Mutations in an antibody Fv against UPF0235 protein A2W00_00375

The target is UPF0235 protein A2W00_00375 from unclassified Candidatus Eisenbacteria, possibly a single domain of it.

Target (residues without a prefix): MSARIAVRVHPGARRAGLQGWRDDGALRIAVAAPPEGGRANRALLELLSDVLGVRRSALTLVRGASARDKVVDVRGLEAAELRRRIAVALREQEGGASD

Starting Fv (heavy chain H:, light chain L:, each numbered sequentially): VH: EVQLQQSGPELVQPGASVKISCKTSGYAFFLFSIHWVKQSHGKSLEWIGGIQIALGQISYKQSFKDKATLTVDKSSSTAYMELNSLTSEDSAVYYCATLNRGYWGQGTLVTVSA VL: DILLTQSPAILSVSPGERVSFSCRASQSVSDYLHWFQQRINGSPRLLIEYTTELVSGIPSRFSGSGSGTDFTLTINSVESEDIADYYCQQYFGLPATFGSGTKLEIK

Predicted structure:
Amino acid sequence: MSARIAVRVHPGARRAGLQGWRDDGALRIAVAAPPEGGRANRALLELLSDVLGVRRSALTLVRGASARDKVVDVRGLEAAELRRRIAVALREQEGGASD
Amino acid sequence: EVQLQQSGPELVQPGASVKISCKTSGYAFFLFSIHWVKQSHGKSLEWIGGIQIALGQISYKQSFKDKATLTVDKSSSTAYMELNSLTSEDSAVYYCATLNRGYWGQGTLVTVSA
Amino acid sequence: DILLTQSPAILSVSPGERVSFSCRASQSVSDYLHWFQQRINGSPRLLIEYTTELVSGIPSRFSGSGSGTDFTLTINSVESEDIADYYCQQYFGLPATFGSGTKLEIK
Repeated sequence: MSARIAVRVHPGARRAGLQGWRDDGALRIAVAAPPEGGRANRALLELLSDVLGVRRSALTLVRGASARDKVVDVRGLEAAELRRRIAVALREQEGGASD
Repeated sequence: EVQLQQSGPELVQPGASVKISCKTSGYAFFLFSIHWVKQSHGKSLEWIGGIQIALGQISYKQSFKDKATLTVDKSSSTAYMELNSLTSEDSAVYYCATLNRGYWGQGTLVTVSA
Repeated sequence: DILLTQSPAILSVSPGERVSFSCRASQSVSDYLHWFQQRINGSPRLLIEYTTELVSGIPSRFSGSGSGTDFTLTINSVESEDIADYYCQQYFGLPATFGSGTKLEIK
């Protein structure tokens, strides 16, 4: 089983992190790595590996290798569980701040 | 820049337990995982396990499932590894690390003496 | 588990010589292969990430190459401060695994 996630990548950021969902359903993600040489793509997949709790080998960049809008396939998760894990990570990222 | 500060060396008797701490700084603690590595005989590096902090997911190498327990305290940005039922074979240096980013703690020497 | 095989176990060279360290993976790790140095009584220090990317603050005499299953760390002109153990490491798959290391000695 697998699920796909659309992402919008901001390379060259001062800090890596999740920046929330866009209205079109894509997840905004900042990476510190620059875009050239595939470095932003590697940083994206490593961040998702950590956030989703899956092996790096479970992640495949299936669209957008040279574009900011990308699609990642995630083996071993259903779509609902993938979204649940993203929601947990977003909440934990915010939890030190307030509310 | 991430820094990992580990607790100091432990000298313990066989059958005891120890809990090693790993305090992190400089990075979003919640988004990533902390891994633990055993180094025996000054050369062998062996992955013990890791904790995905945001999810609370814990993975162990099979040989360490009954030996190690990984936890976190999110309020202090500190990860912990407890080793139980210690024997002389557990004497080693133990590291915490963010393996995908290459940051390593300074290591904690555990010596199990008779 | 992805096995990383390092060879040789010991390299003994004179100052100024070029030296290469080999790491072979039992299956492809793409370019997710990292190299680190460990001096006596020291903790591991990352030198090269993602096969070829030199970490900030690491001398330019260090370089990395390879892909897939065959990887090489090179020191272009060895200095006495380079006496250490050198390890390759992958985190492409779980569990994370390490090579057994290559010790660099200076004659």

All structures and effects on binding are computed, and none has been tested by experiment.

1. The candidate combines H:Phe30 to Ser, H:Leu55 to Lys, L:Tyr50 to Phe and L:Tyr91 to Asp, and it scores below the starting design. No reliable pose emerges. Originally H:Phe30 rests on Glu92, H:Leu55 lies against Leu52, Arg85 and Val88, L:Tyr50 hydrogen-bonds to Glu46, and L:Tyr91 grazes Arg56. Losing the L:Tyr50 hydroxyl or putting lysine near Arg85 could each hurt, but the effects cannot be separated.

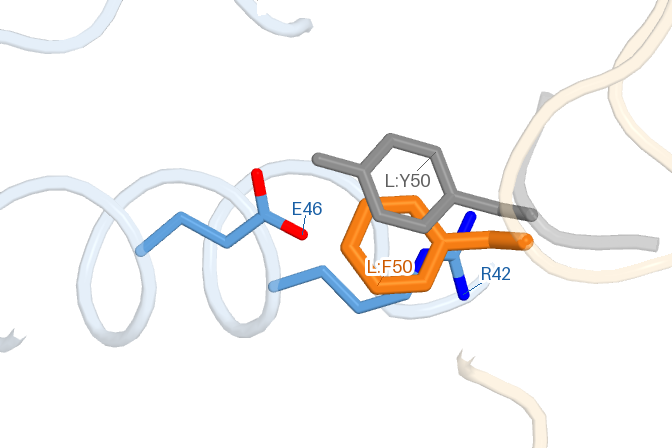
L:Tyr50 to Phe, overlaid on the earlier pose near Arg42 and Glu46, with the old side chain gray, the new one orange and target residues blue. In every panel, a dashed line is a polar contact in that particular model; the discussion ignores those that don't recur across predictions.

2. With L:Glu53 to Ser and L:Leu94 to Tyr, the modelled interface deteriorates. The starting L:Glu53, in CDR-L2, forms salt bridges with Arg39 and Arg42, while L:Leu94 leans on Arg55. The new placement is uncertain, though neutral serine could not replace that charge pairing.

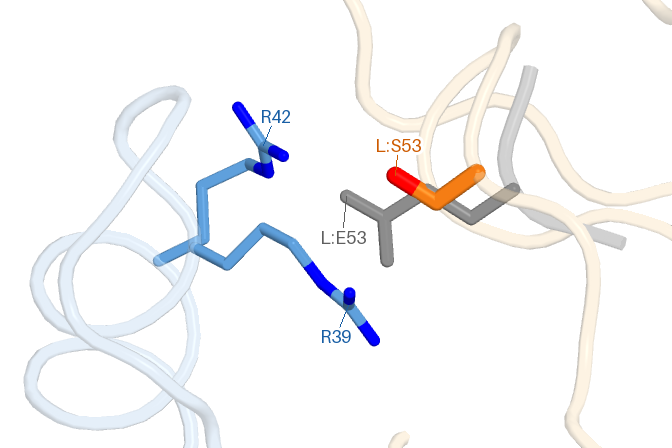
L:Glu53 to Ser beside Arg39 and Arg42.

3. The CDR-L3 pair L:Tyr91 to Arg and L:Phe92 to Ile is computed to be unfavorable. L:Phe92 normally covers Arg56 and Ser57, its backbone hydrogen-bonding to that of Ser57. The candidate has no dependable pose; the lost ring and the added positive charge near Arg56 are both plausible causes.

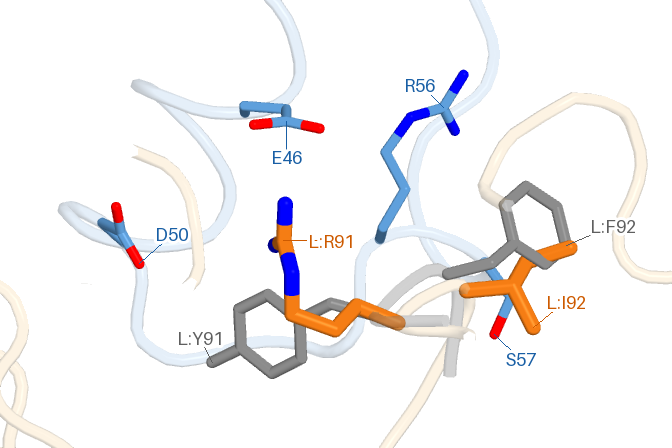
L:Phe92 to Ile and L:Tyr91 to Arg, overlaid on the earlier pose with Glu46, Asp50, Arg56 and Ser57.

4. Changing H:Ala54 to Ser and H:Asn100 to Met is predicted to impair binding. H:Ala54 in CDR-H2 sits against helical Ala89 and Glu92, and H:Asn100 in CDR-H3 hydrogen-bonds to Asp50. Methionine lacks the amide for that bond, but with two mutations and an unresolved pose the cause stays open.

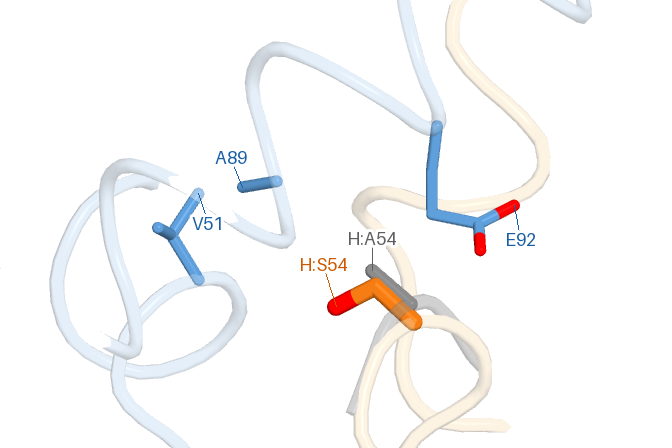
H:Ala54 to Ser near Val51, Ala89 and Glu92.

5. H:Asn100 to Tyr with L:Phe92 to Ser is inferior by the score. A bulky ring replaces the small partner of Asp50, and the ring over Arg56 and Ser57 disappears. Again the Fv cannot be placed confidently. Both original residues may matter, although neither is changed alone.

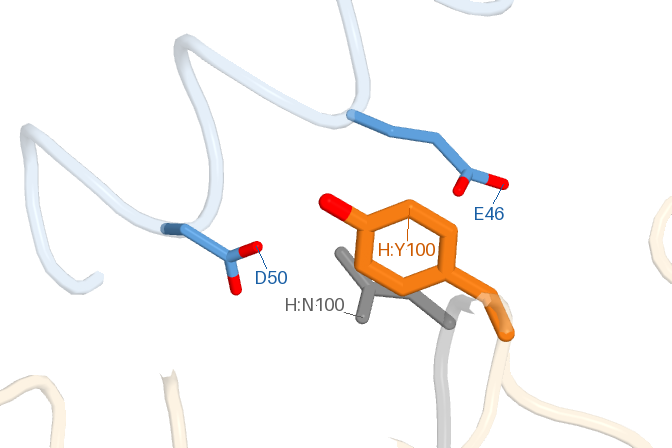
H:Asn100 to Tyr, overlaid on the earlier pose near Glu46 and Asp50.

6. H:Phe32 to Glu, on its own, scores below the starting design, which remains the running best. This CDR-H1 ring lies against Leu47 and Asp50. Glutamate yields no trustworthy pose, probably because it brings a negative charge next to Asp50 and offers Leu47 little nonpolar surface.

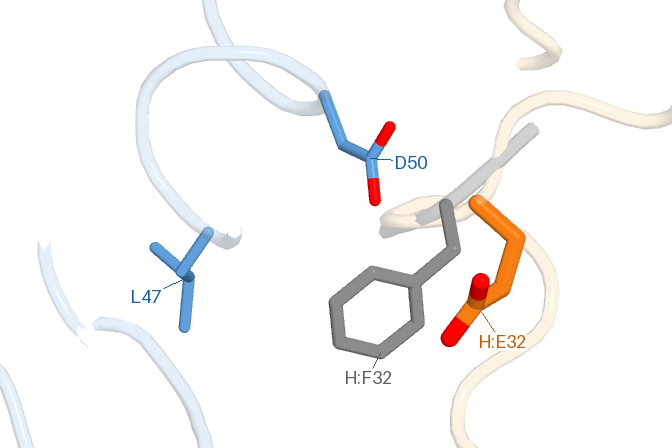
H:Phe32 to Glu beside Leu47 and Asp50.

7. L:Asp31 to Glu is predicted to improve binding and gives a new running best. The CDR-L1 salt bridge to Arg42 survives, and the longer side chain now also lies along the arginine, suggesting that extra reach helps. Elsewhere, H:Tyr27 meets Arg15 and H:Phe30 meets Gly96, while framework H:Lys74 stops packing against Glu92.

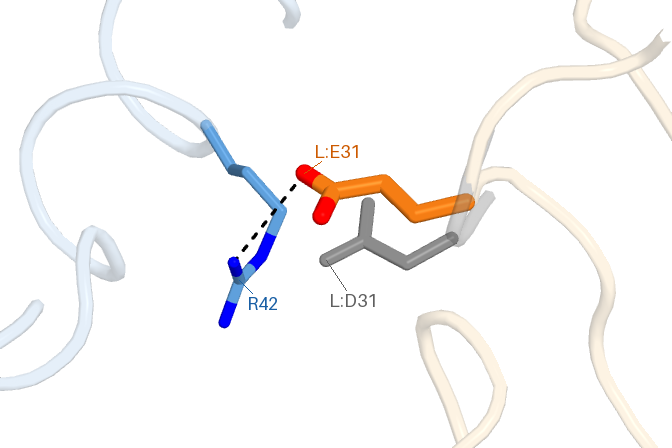
L:Asp31 to Glu beside Arg42.

8. L:Leu94 to Trp scores about level with the running best and is not kept. Where leucine touches Arg55, the indole spreads over Gly53, Val54 and Arg55 in the same target loop, and H:Leu31 picks up Leu47. The broader contact brings no clear computed benefit here.

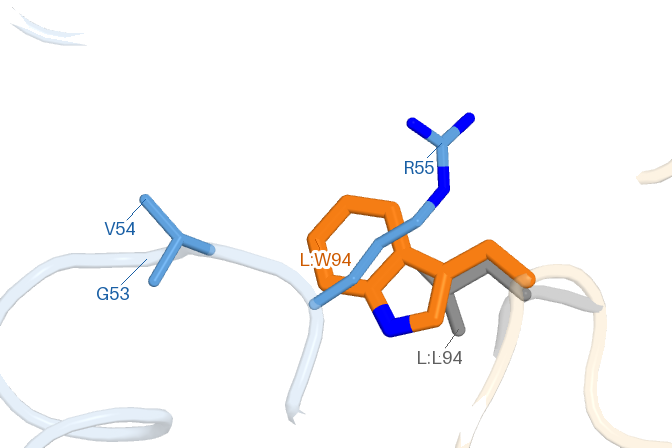
L:Leu94 to Trp against Gly53, Val54 and Arg55.

9. Under H:Leu31 to His and L:Tyr50 to Arg, the modelled interface deteriorates sharply. H:Leu31 lightly brushes Ala16, Gly17, Asp50, Val51 and Gln93, and L:Tyr50 has been lying against Arg42 and Glu46. No convincing pose remains. Histidine may be too polar for its partly hydrophobic surroundings, or arginine may be repelled by Arg42.

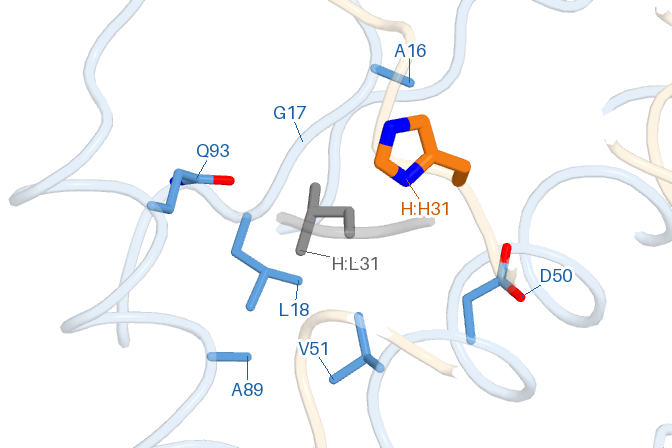
H:Leu31 to His, overlaid on the earlier pose among Ala16, Gly17, Leu18, Asp50, Val51, Ala89 and Gln93.

10. H:Gln52 to Phe together with L:Leu94 to Trp scores far above the running best, and both mutations are carried forward. In CDR-H2, glutamine's hydrogen bond to the Asp50 backbone gives way to a ring lying on Asp50 and Gly53, where the absence of a glycine side chain likely leaves room. L:Trp94 again spans Gly53 to Arg55. H:Leu31 gains Ala16 and Leu47 and H:Ser33 closes on Asp50, while H:Phe30, H:Ala54 and L:Glu31 lose some packing. Since tryptophan alone changes little, the gain points to H:Phe52, by itself or in partnership with it.

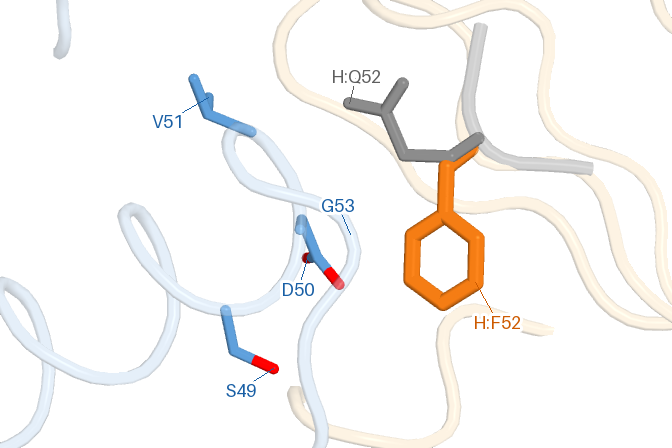
H:Gln52 to Phe near Ser49, Asp50, Val51 and Gly53.

11. The pairing of H:Ala28 to Ser and H:Arg101 to Lys is computed to be strongly unfavorable. Neither residue at H:28 holds a steady contact, and lysine keeps arginine's salt bridge to Asp50, so the local contacts do not explain the drop. Farther away, L:Trp94 loses Gly53 and Val54 and L:Tyr32 loses Ser57, which may reflect a shift of the whole Fv.

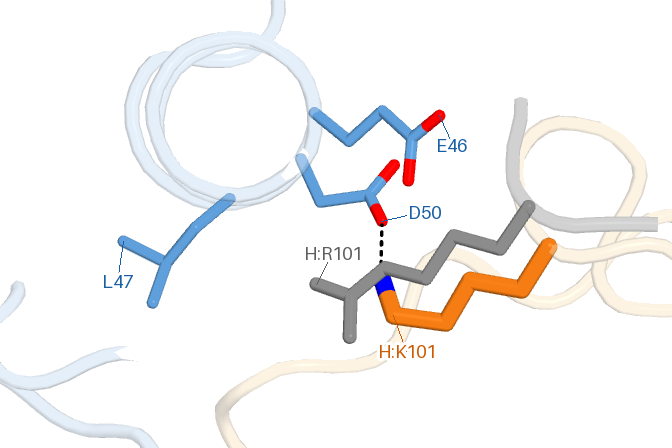
H:Arg101 to Lys near Glu46, Leu47 and Asp50.

12. The candidate carrying H:Phe32 to His, H:Leu55 to Ile, H:Gln57 to Leu and L:Gly93 to Asp is superior by the score and becomes the running best. H:His32 hydrogen-bonds to Asp50, which phenylalanine by now only grazes. L:Asp93 turns a faint contact with Arg55 into a salt bridge, and also touches and hydrogen-bonds to Ser57. H:Ile55 retains Leu52, Arg85 and Val88, while H:Leu57, like glutamine, stays marginal. Elsewhere, L:Tyr50 regains its bond to Glu46, and L:Glu49 no longer sits close to that like charge. The new polar pairs are plausible contributors, but this candidate isolates neither.

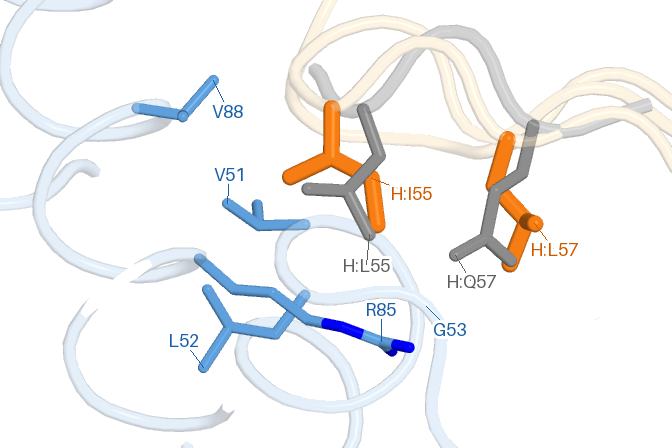
H:Leu55 to Ile and H:Gln57 to Leu near Val51, Leu52, Gly53, Arg85 and Val88.

13. L:Asp93 to His is predicted to impair binding, so aspartate stays. Histidine keeps the hydrogen bond to Ser57 but loses the packing there and the Arg55 salt bridge. A backbone hydrogen bond gained from L:Phe92 to Ser57 does not compensate. This single mutation suggests that negative charge is useful at L:93.

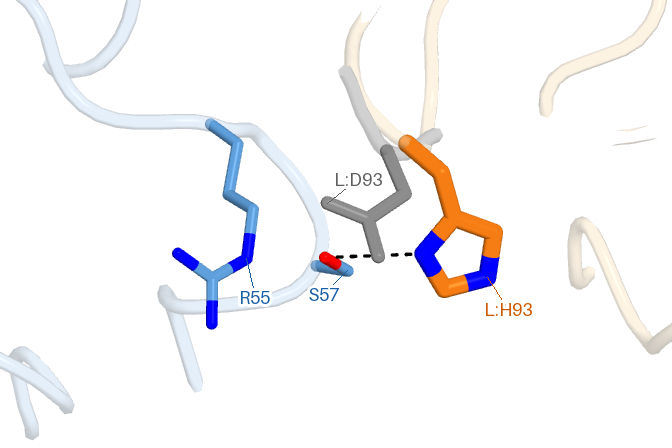
L:Asp93 to His beside Arg55 and Ser57.

14. With H:Ala28 to Thr and L:Tyr32 to Asp, the modelled interface improves, and the candidate takes over as the running best. In CDR-L1, a ring resting on Arg56 becomes a salt bridge to it, and L:Tyr50 adds a hydrogen bond to the same arginine. H:Thr28 just reaches Arg15, Ala16 and Gln93, where alanine has no lasting contact. Charge pairing seems the likelier explanation, though threonine may contribute.

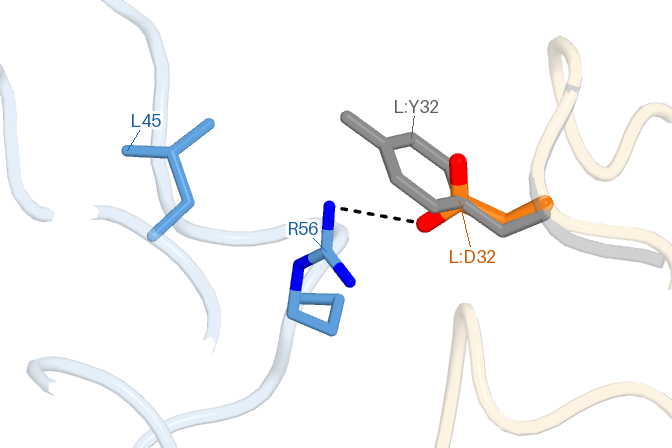
L:Tyr32 to Asp near Leu45 and Arg56.

15. H:Phe30 to Met with H:Ala54 to Glu scores far below the running best and is set aside. Phenylalanine covers Val51, Glu92 and Gln93, whereas methionine holds only Glu92. H:Glu54 keeps Ala89 and trades alanine's Glu92 contact for packing and a hydrogen bond with Gln93. H:His32 and the H:Ser33 backbone lose their bonds to Asp50, and H:Lys74 its packing on Glu92, despite added contacts from H:Leu57 and L:Tyr50. The lost ring or an acid near Glu92 may unseat CDR-H1.

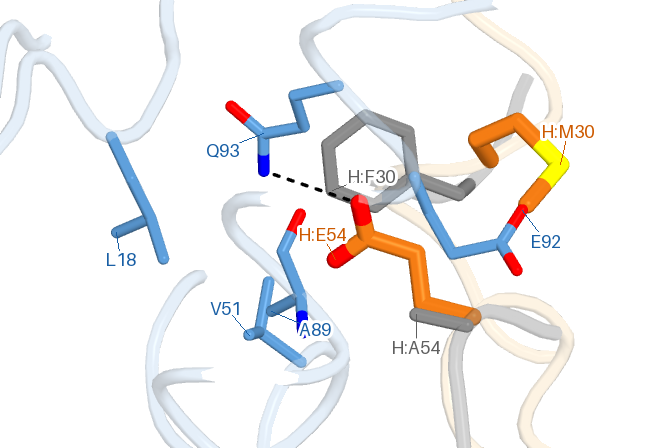
H:Ala54 to Glu and H:Phe30 to Met among Leu18, Val51, Ala89, Glu92 and Gln93.

The overall best is candidate 14, which accumulates the mutations of candidates 7, 10, 12 and 14. It scores far above the start and has a confidently modelled interface.

Final Fv: VH: EVQLQQSGPELVQPGASVKISCKTSGYTFFLHSIHWVKQSHGKSLEWIGGIFIAIGLISYKQSFKDKATLTVDKSSSTAYMELNSLTSEDSAVYYCATLNRGYWGQGTLVTVSA VL: DILLTQSPAILSVSPGERVSFSCRASQSVSEDLHWFQQRINGSPRLLIEYTTELVSGIPSRFSGSGSGTDFTLTINSVESEDIADYYCQQYFDWPATFGSGTKLEIK

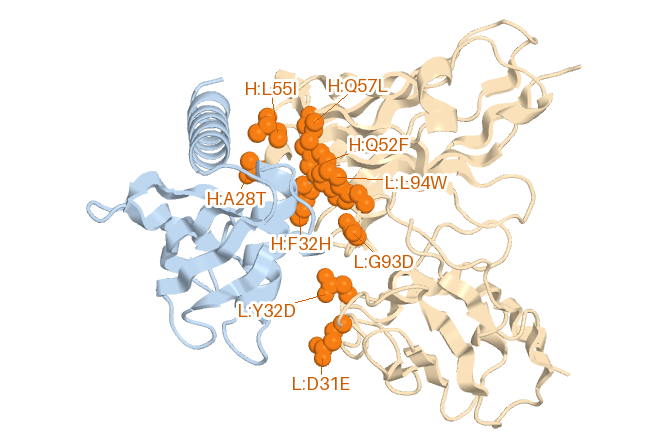
The final complex, with the target pale blue, the binder pale orange and side chains that differ from the start as orange spheres.

The predictions favor acidic light-chain residues facing the target's arginines: L:Glu53 at Arg39 and Arg42, L:Asp32 at Arg56 and L:Asp93 at Arg55. Glutamate is also preferred to aspartate at L:31, although its Arg42 contact is not evident in the final model. Around Asp50 they favor hydrogen-bond donors, namely H:His32, H:Ser33 and H:Asn100, with H:Arg101 pairing with nearby Glu46 and framework H:Lys74 with Glu92.

The modelled packing rests on rings: H:Phe52 and L:Trp94 around Gly53, L:Phe92 over Arg56 and Ser57, H:Phe30 across Val51, Glu92 and Gln93, and L:Tyr50, which also hydrogen-bonds to Glu46 and Arg56. Aliphatic H:Leu31 and H:Ile55 meet Leu47 and Leu52 respectively, and small H:Ala54 fits against Ala89.

The clearest predicted liabilities are glutamate at H:32 and histidine in place of L:Asp93. On weaker evidence from combined mutations, the predictions also discourage positive charges beside the target's arginines, an acid at H:54, and replacing H:Phe30, H:Asn100, H:Arg101, L:Tyr50 or L:Phe92.